# Mutations in a nanobody designed against a DUF1036 domain-containing protein

The target, a DUF1036 domain-containing protein from the Terrabacteria group: MGLHFRNRTNVGLQIVYAYSAPNCEGSNKWSKKGWYKVAPGNTVQVWSGWANGRKFFYYAEDTSGLGRTWSGEFVTPIPSRAFEWCWDTGSTDSRNLGLKKLQVPNQFPPILDYTINLQ

The starting binder, a 125-residue nanobody (VHH): EVQLVESGGGLVQPGGSLRLSCAASGFEIFFYLMSWVRQAPGKGLEWIGRIVTSSNIYYNPSLKSLVTISRDNSKNTLYLQMNSLRAEDTATYYCARQSGGGYYPPGDLSAYGYWGQGTTVTVSS

Modelled complex:
């Protein structure tokens, strides 16, 4: 059960995602977590909970940082090290990265395992 | 549908203080990189500072001692507090929202695709 990312490229990727976290401050109560590294052809699970109908955000890039990115308009500071922070948390050495919004379909029978293909 | 409406401008005496507001609609400011920018009469645009989060705020070094940027996410409003105002601070003040999520150095105005109409501050005795 959960949210997964599959690397359909020929390079290593690293991933940040965001999820709804009731213990974070503010009306939007989002947490962000990374980095998840995924080798070519592999799949990584980032979220183990109920995914059907849920919203997430994500960002992905190749592990060199010089190549392709999967980005969107929702900006938050992201450090280069492993982290799990509330959305509004940042550091002076963070990059301001734009995350893509993701809506998992709300359907019957419910989606137990939802996979984003990074191509 | 993205709209930014600046307010709070007006006439202020030298040495005075003023707080400008930028009311946003069509998006939640919590998720976006935003800046204050000003234009003095007959001059080009001057970047004042930007905010990504409450803990990630950058200022133009020449203005850092004079201004404070903050926001109220529950009111979807960005603020610029200005203190110890002088005649050279007379300008139209704009708020701006980033176009997309790409990297931009602080002060790179090409980052901003959405601008308000501006609010005018006149510093005069």
């Amino acid at each position: 059960m959960g949210l997964h990312f599959r690397n359909r490229t020929n390079v290593g990727l690293q991933i940040v995602y965001a999820y709804s976290a009731p213990n974070c401050e503010g009306s939007n109560k989002w947490s962000k977590k990374g980095w998840y590294k995924v080798a070519p052809g592999n799949t990584v699970q980032v979220w183990s909970g109920w995914a059907n109908g849920r919203k997430f955000f994500y960002y992905a890039e190749d592990t060199s940082g010089l190549g392709r990115t999967w980005s969107g308009e929702f900006v938050t500071p992201i450090p280069s090290r492993a982290f799990e922070w509330c959305w509004d948390t940042g550091s002076t050495d963070s990059r301001n990265l734009g995350l893509k919004k993701l809506q998992v379909p709300n359907q019957f029978p419910p989606i137990l395992d939802y996979t984003i293909n990074l191509q | 549908e993205v709209q930014l409406v600046e307010s709070g401008g007006g006439l202020v005496q030298p040495g005075g203080s003023l707080r400008l507001s930028c009311a946003a609609s069509g998006f939640e400011i919590f998720f976006y990189l935003m800046s204050w920018v000003r234009q003095a009469p007959g001059k080009g645009l001057e970047w004042i500072g930007r905010i990504v989060t409450s803990s990630n705020i950058y200022y133009n070094p020449s203005l850092k001692s004079l201004v404070t940027i903050s926001r109220d996410n529950s009111k979807n409003t960005l603020y610029l507090q200005m203190n110890s105002l002088r005649a050279e601070d007379t300008a139209t003040y704009y708020c701006a929202r980033q176009s997309g999520g790409g990297y931009y150095p602080p002060g790179d105005l090409s980052a901003y695709g959405y601008w308000g109409q501006g609010t005018t501050v006149t510093v005069s005795s």

The site combines strands and loops of the target. The strands present nonpolar side chains, including W30, F57, F74, V75 and P77, along with polar N96. The loops add N28, W87 and the acidic E73 and D88. Numbering is sequential along each chain and follows no antibody scheme.

All structures and binding outcomes here are computational estimates, and none has been measured.

## V52->Y

Binder V52, in CDR2, rests against target V75 and N96. Our model suggests that V52->Y hinders recognition of the target relative to the starting design. The mutant has no reliable placement, so its contacts are unknown, but a tyrosine ring may be too large for this space.

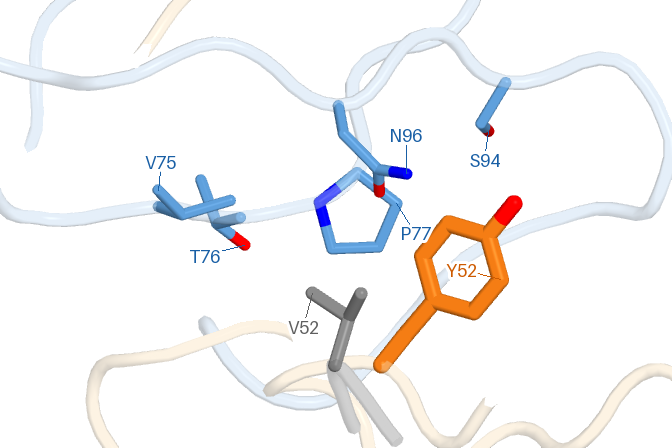
V52->Y near target V75, P77 and N96, with the old side chain gray, the new one orange and target residues blue. Each close-up shows one of several predicted models, with close polar atoms joined by dashes; the text goes by what most predictions agree on, which may be fewer bonds.

## F30->L

Binder F30, in CDR1, lies against target N28, W87 and D88. The predicted effect of F30->L is to reduce binding relative to the starting design. No clear binding geometry emerges. Leucine keeps the position hydrophobic, which suggests that hydrophobicity alone is not enough here.

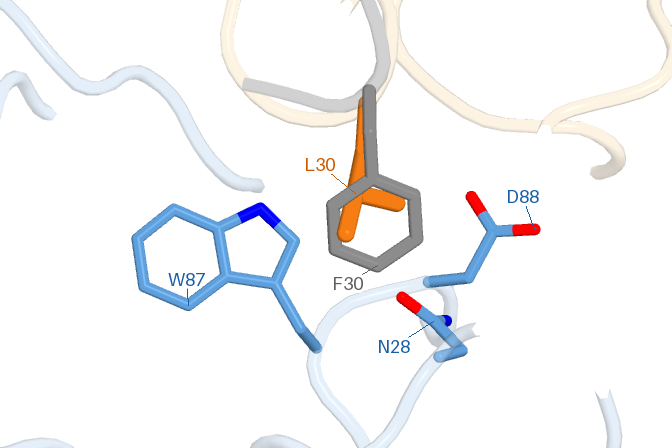
F30->L beside target N28, W87 and D88.

## F30->V

The same binder phenylalanine, touching target N28, W87 and D88, becomes valine. This mutant is predicted to outperform the starting design and becomes the best design so far.

V30 contacts target S27, N28 and W87, with a backbone hydrogen bond to W87. Elsewhere, binder L33 reaches target V75, and binder framework residue N73 hydrogen bonds to target D88 and the G26 backbone. Binder F31, Y32 and V52 lose their packing against target N28, F74 and V75, respectively. A compact side chain probably lets the binder settle closer to the target's loops.

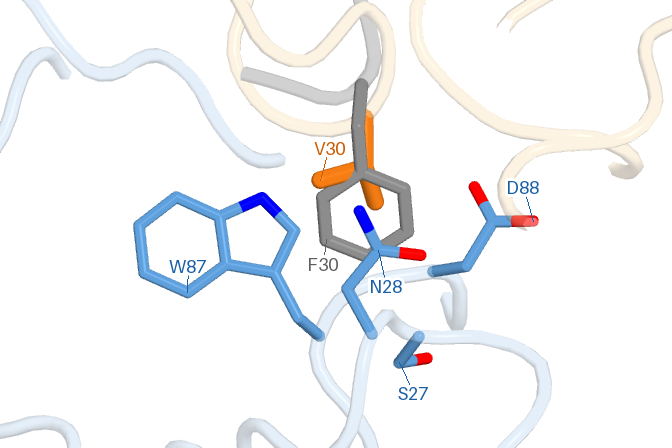
F30->V beside target S27, N28, W87 and D88.

## T53->K

With V30 carried forward, this mutation replaces binder T53, a CDR2 residue nestled against target P77 and D88. Our model suggests that T53->K severely hinders recognition, and it cannot place the mutant with confidence. Lysine could in principle pair with target D88, but it may be too long for the spot that threonine fills.

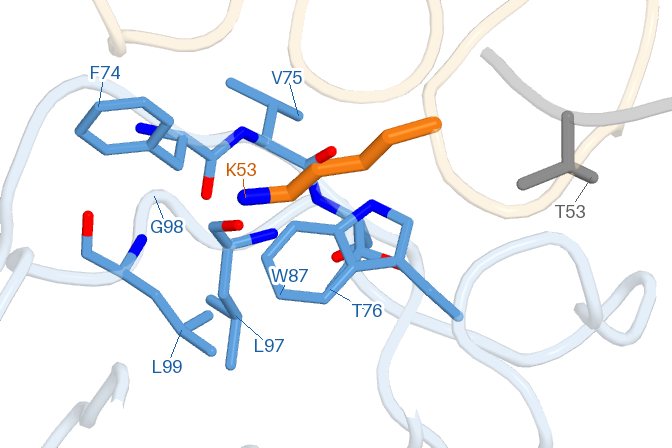
T53->K laid onto the earlier design's pose, near target F74, V75, T76 and W87.

## F31->E

Binder F31, in CDR1, sits among target W30, F57, F74 and W87, and its backbone hydrogen bonds to that of target V75. The expected effect of F31->E is to reduce binding sharply relative to the best design so far. The bound arrangement is uncertain, but burying a charge among aromatic rings is probably costly.

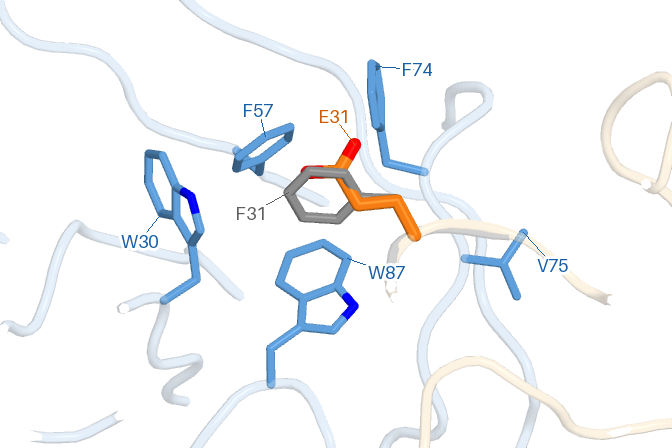
F31->E laid onto the earlier design's pose, among target W30, F57, F74 and W87.

## F31->Y, T53->L and S54->E

Binder F31 occupies the target's aromatic cluster, T53 touches target P77 and D88, and S54 in CDR2 hydrogen bonds to that same aspartate. The binder carrying all three mutations is predicted to fall far short of the best design so far. It has no dependable pose. Crowding, or repulsion between the new glutamate and target D88, could contribute, but no single mutation can be blamed.

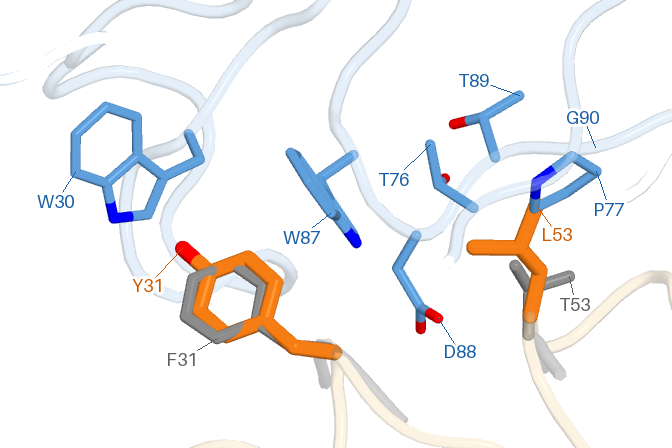
F31->Y and T53->L laid onto the earlier design's pose, near target W30, P77, W87 and D88.

## Y32->K

Binder Y32, in CDR1, leans on target E73 and hydrogen bonds to it. Our model suggests that Y32->K hinders recognition of the target. K32 does form a salt bridge with target E73, but the packing disappears. The charge pair apparently does not make up for the ring, perhaps because both charges must shed water to meet.

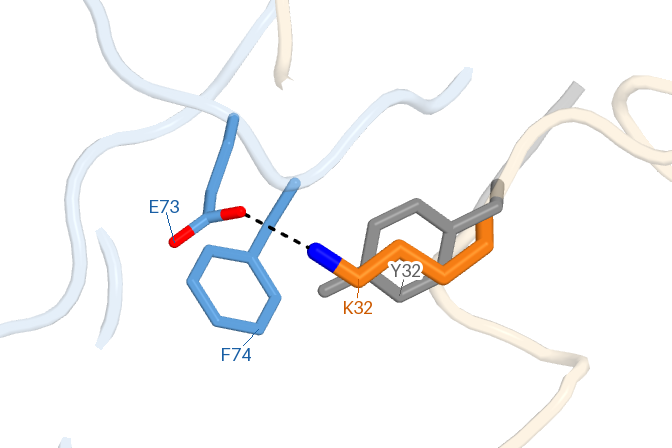
Y32->K beside target E73 and F74.

## N56->R

Binder N56, in CDR2, only grazes target P77, S91 and N96. Relative to the best design so far, the computed effect of N56->R is a large drop in binding. The mutant's position is unresolved, and such light original contacts do not explain the loss. There may simply be no room for arginine.

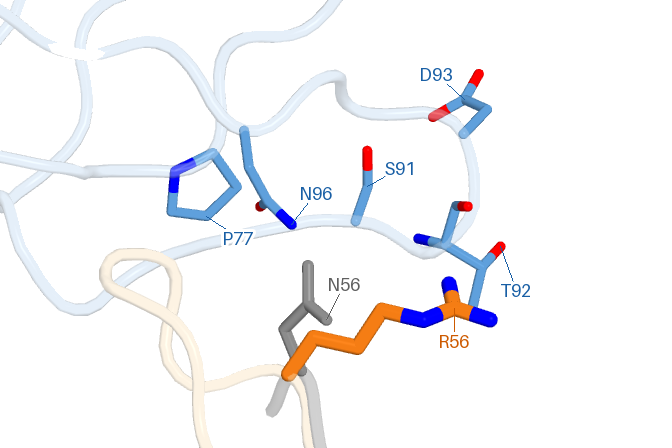
N56->R laid onto the earlier design's pose, near target P77, S91, D93 and N96.

## V30->T

Binder V30, which touches target S27, N28 and W87, becomes the similarly shaped threonine. This mutant is predicted to underperform the best design so far by a wide margin. Its contacts cannot be assigned reliably. Threonine exchanges a methyl group for a hydroxyl, so polarity beside target W87 is the likely problem.

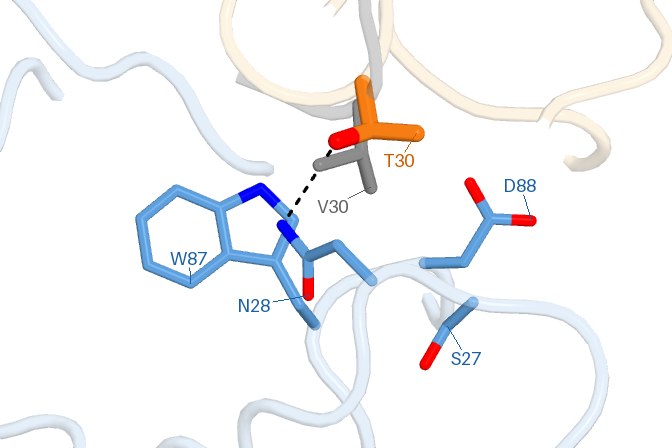
V30->T beside target S27, N28, W87 and D88.

## F31->L

Leucine replaces binder F31, whose ring meets target W30, F57, F74 and W87. Our model suggests that F31->L strongly hinders recognition, and it yields no trustworthy complex. Although leucine is nonpolar, its shorter, forked side chain probably fills the aromatic cluster poorly.

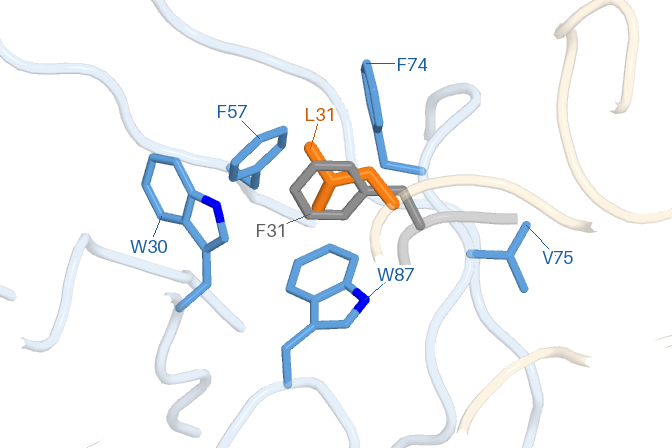
F31->L among target W30, F57, F74, V75 and W87.

## V30->Q

Glutamine replaces binder V30 next to target S27, N28 and W87. What this mutation is predicted to do is reduce binding greatly relative to the best design so far. No settled pose results. Glutamine is both longer and more polar than valine, so the loss fits a preference for a small nonpolar residue.

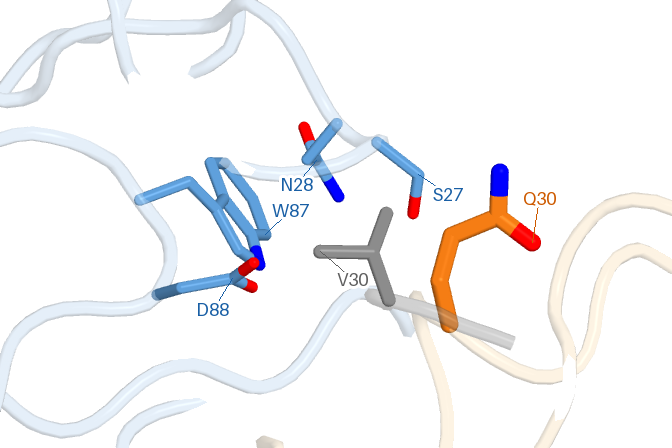
V30->Q beside target S27, N28, W87 and D88.

## E28->D, V30->F and P105->K

Binder E28, in CDR1, hydrogen bonds to target N28, and V30 touches target S27, N28 and W87. Binder P105, in CDR3, has no lasting contact. The triple mutant is expected to bind far less well than the best design so far, and its placement is uncertain. Restoring F30 plausibly undoes the earlier gain, though its share cannot be separated from those of the other mutations.

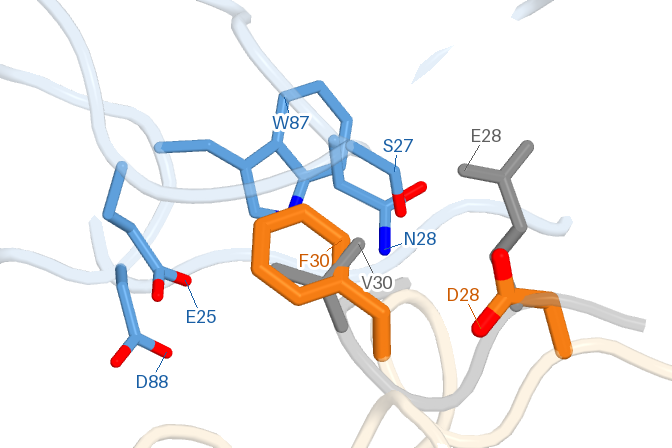
V30->F and E28->D near target S27, N28, W87 and D88.

## T53->L

Binder T53, against target P77 and D88, now becomes leucine with no accompanying mutation. Our model suggests that T53->L greatly hinders recognition, leaving no well-defined interface. As both lysine and leucine fare badly, limited space is a likelier explanation than charge alone, although the lost hydroxyl could also matter.

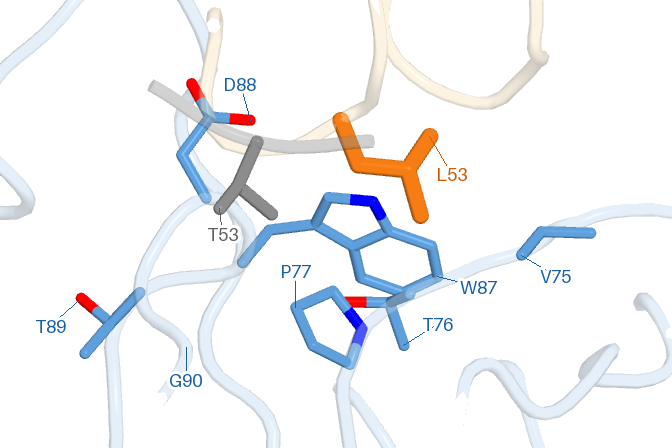
T53->L near target V75, P77, W87 and D88.

## Y103->D

Binder Y103, in CDR3, makes no persistent contact with the target. The predicted effect of Y103->D is to improve binding over the best design so far, and it is carried forward with V30. D103 packs against target N96 and hydrogen bonds to it. The short carboxylate is a good acceptor for an asparagine amide and probably adds an anchor at this side of the site.

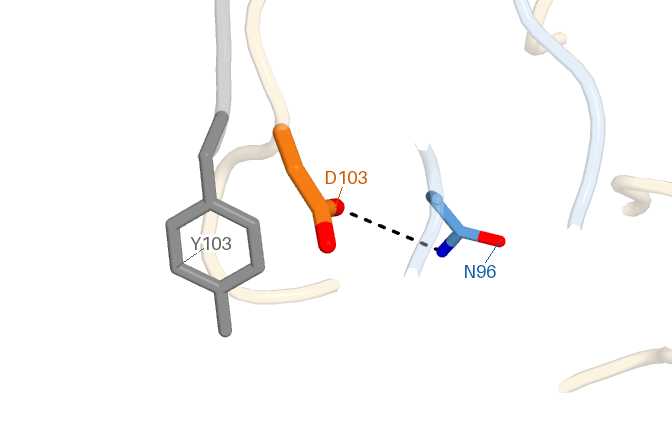
Y103->D beside target N96.

## F31->M, L33->Y and V52->T

Binder F31 fills the aromatic cluster, L33 in CDR1 touches target V75, and V52 now rests on target P77 and N96. With all three replaced, the binder is predicted to lag far behind the best design so far. It cannot be positioned reliably. Each mutation alters a nonpolar contact, and this mutant does not reveal which matters most.

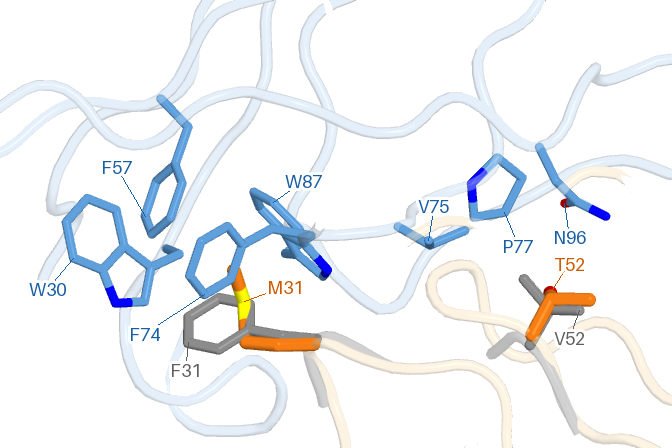
F31->M and V52->T laid onto the earlier design's pose, near target W30, F74, P77, W87 and N96.

## F31->M

Here only binder F31 changes, amid target W30, F57, F74 and W87. Our model suggests that F31->M hinders recognition of the target. M31 keeps the same aromatic partners and the backbone hydrogen bond with target V75, while binder V30 loses contact with target S27. Flexible methionine seems to adapt to the cluster better than leucine does, though less well than the phenylalanine ring.

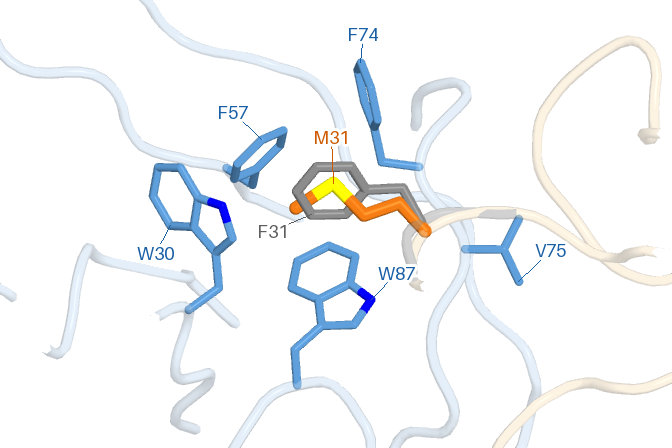
F31->M among target W30, F57, F74, V75 and W87.

## E28->D, F31->P and Y32->G

In the binder's CDR1, E28 hydrogen bonds to target N28, F31 engages the aromatic cluster and the target V75 backbone, and Y32 contacts target E73. This mutant is computed to bind much more weakly than the best design so far, with no convincing pose. Proline lacks a backbone NH and glycine has no side chain to pack, so the loop may lose both shape and contacts. The individual effects are unknown.

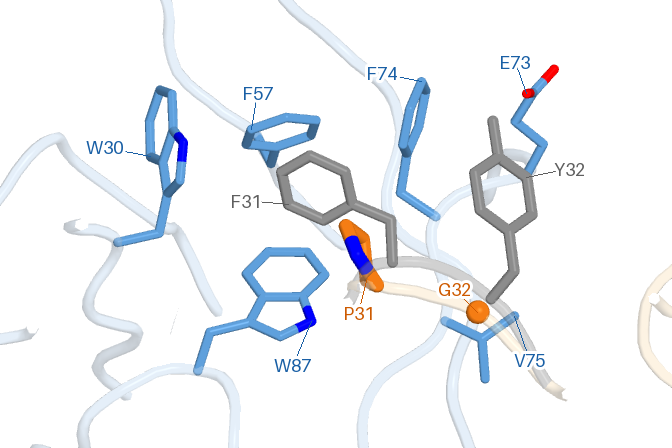
F31->P and Y32->G laid onto the earlier design's pose, near target W30, E73, F74, V75 and W87.

## F31->M, Y32->H and G102->Q

Binder F31 sits in the aromatic cluster, Y32 packs and hydrogen bonds with target E73, and G102 in CDR3 has no stable contact. Together, the mutations are predicted to improve binding over the best design so far, and all three are kept.

M31 retains the phenylalanine's contacts, H32 lies against target E73 and F74 without the tyrosine's hydrogen bond, and Q102 finds no steady partner. Binder R97 gains a salt bridge with target E73, binder E28 a hydrogen bond to target W30, and binder N73 a backbone hydrogen bond to target N28. Binder V30 no longer touches target S27.

Since F31->M alone is unfavorable, the gain presumably depends on one or both of its companions. The smaller histidine ring might give binder R97 access to target E73, but no mutant isolates this.

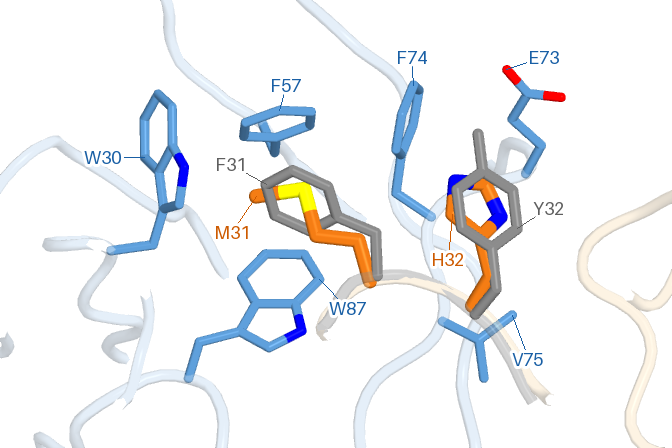
F31->M and Y32->H among target W30, F57, E73, F74 and W87.

## The final design

The best design overall carries F30->V, F31->M, Y32->H, G102->Q and Y103->D. It is predicted to bind far better than the starting design, and its interface is modelled with confidence.

Its sequence: EVQLVESGGGLVQPGGSLRLSCAASGFEIVMHLMSWVRQAPGKGLEWIGRIVTSSNIYYNPSLKSLVTISRDNSKNTLYLQMNSLRAEDTATYYCARQSGGQDYPPGDLSAYGYWGQGTTVTVSS

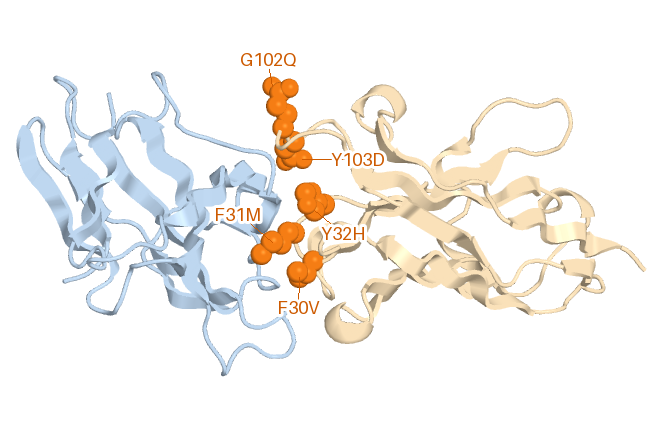
The whole final complex, with the target pale blue, the binder pale orange and side chains that differ from the start as orange spheres.

## What this target wants from a binder

The predictions favor an interface built around CDR1. Binder position 30 does best with small, nonpolar valine against target N28 and W87. Position 31 needs a hydrophobic side chain that fits among target W30, F57, F74 and W87 while its backbone pairs with target V75. Phenylalanine beats every single replacement tried, and methionine comes out ahead only alongside H32 and Q102. At position 32, a ring against target E73 appears preferable to lysine.

In CDR2, the predictions favor keeping compact V52 and T53 against target P77. Polar contacts complete the modelled interface: binder S54, R71 and N73 with target D88, binder E28 with target N28 and W30, binder R97 with target E73, and binder D103 with target N96.

They disfavor polar or larger residues at binder position 30, glutamate or leucine at 31, and bulkier side chains at 52, 53 and 56. Placing lysine near a target carboxylate lowers predicted binding at both 32 and 53, so fit appears to matter more there than complementary charge.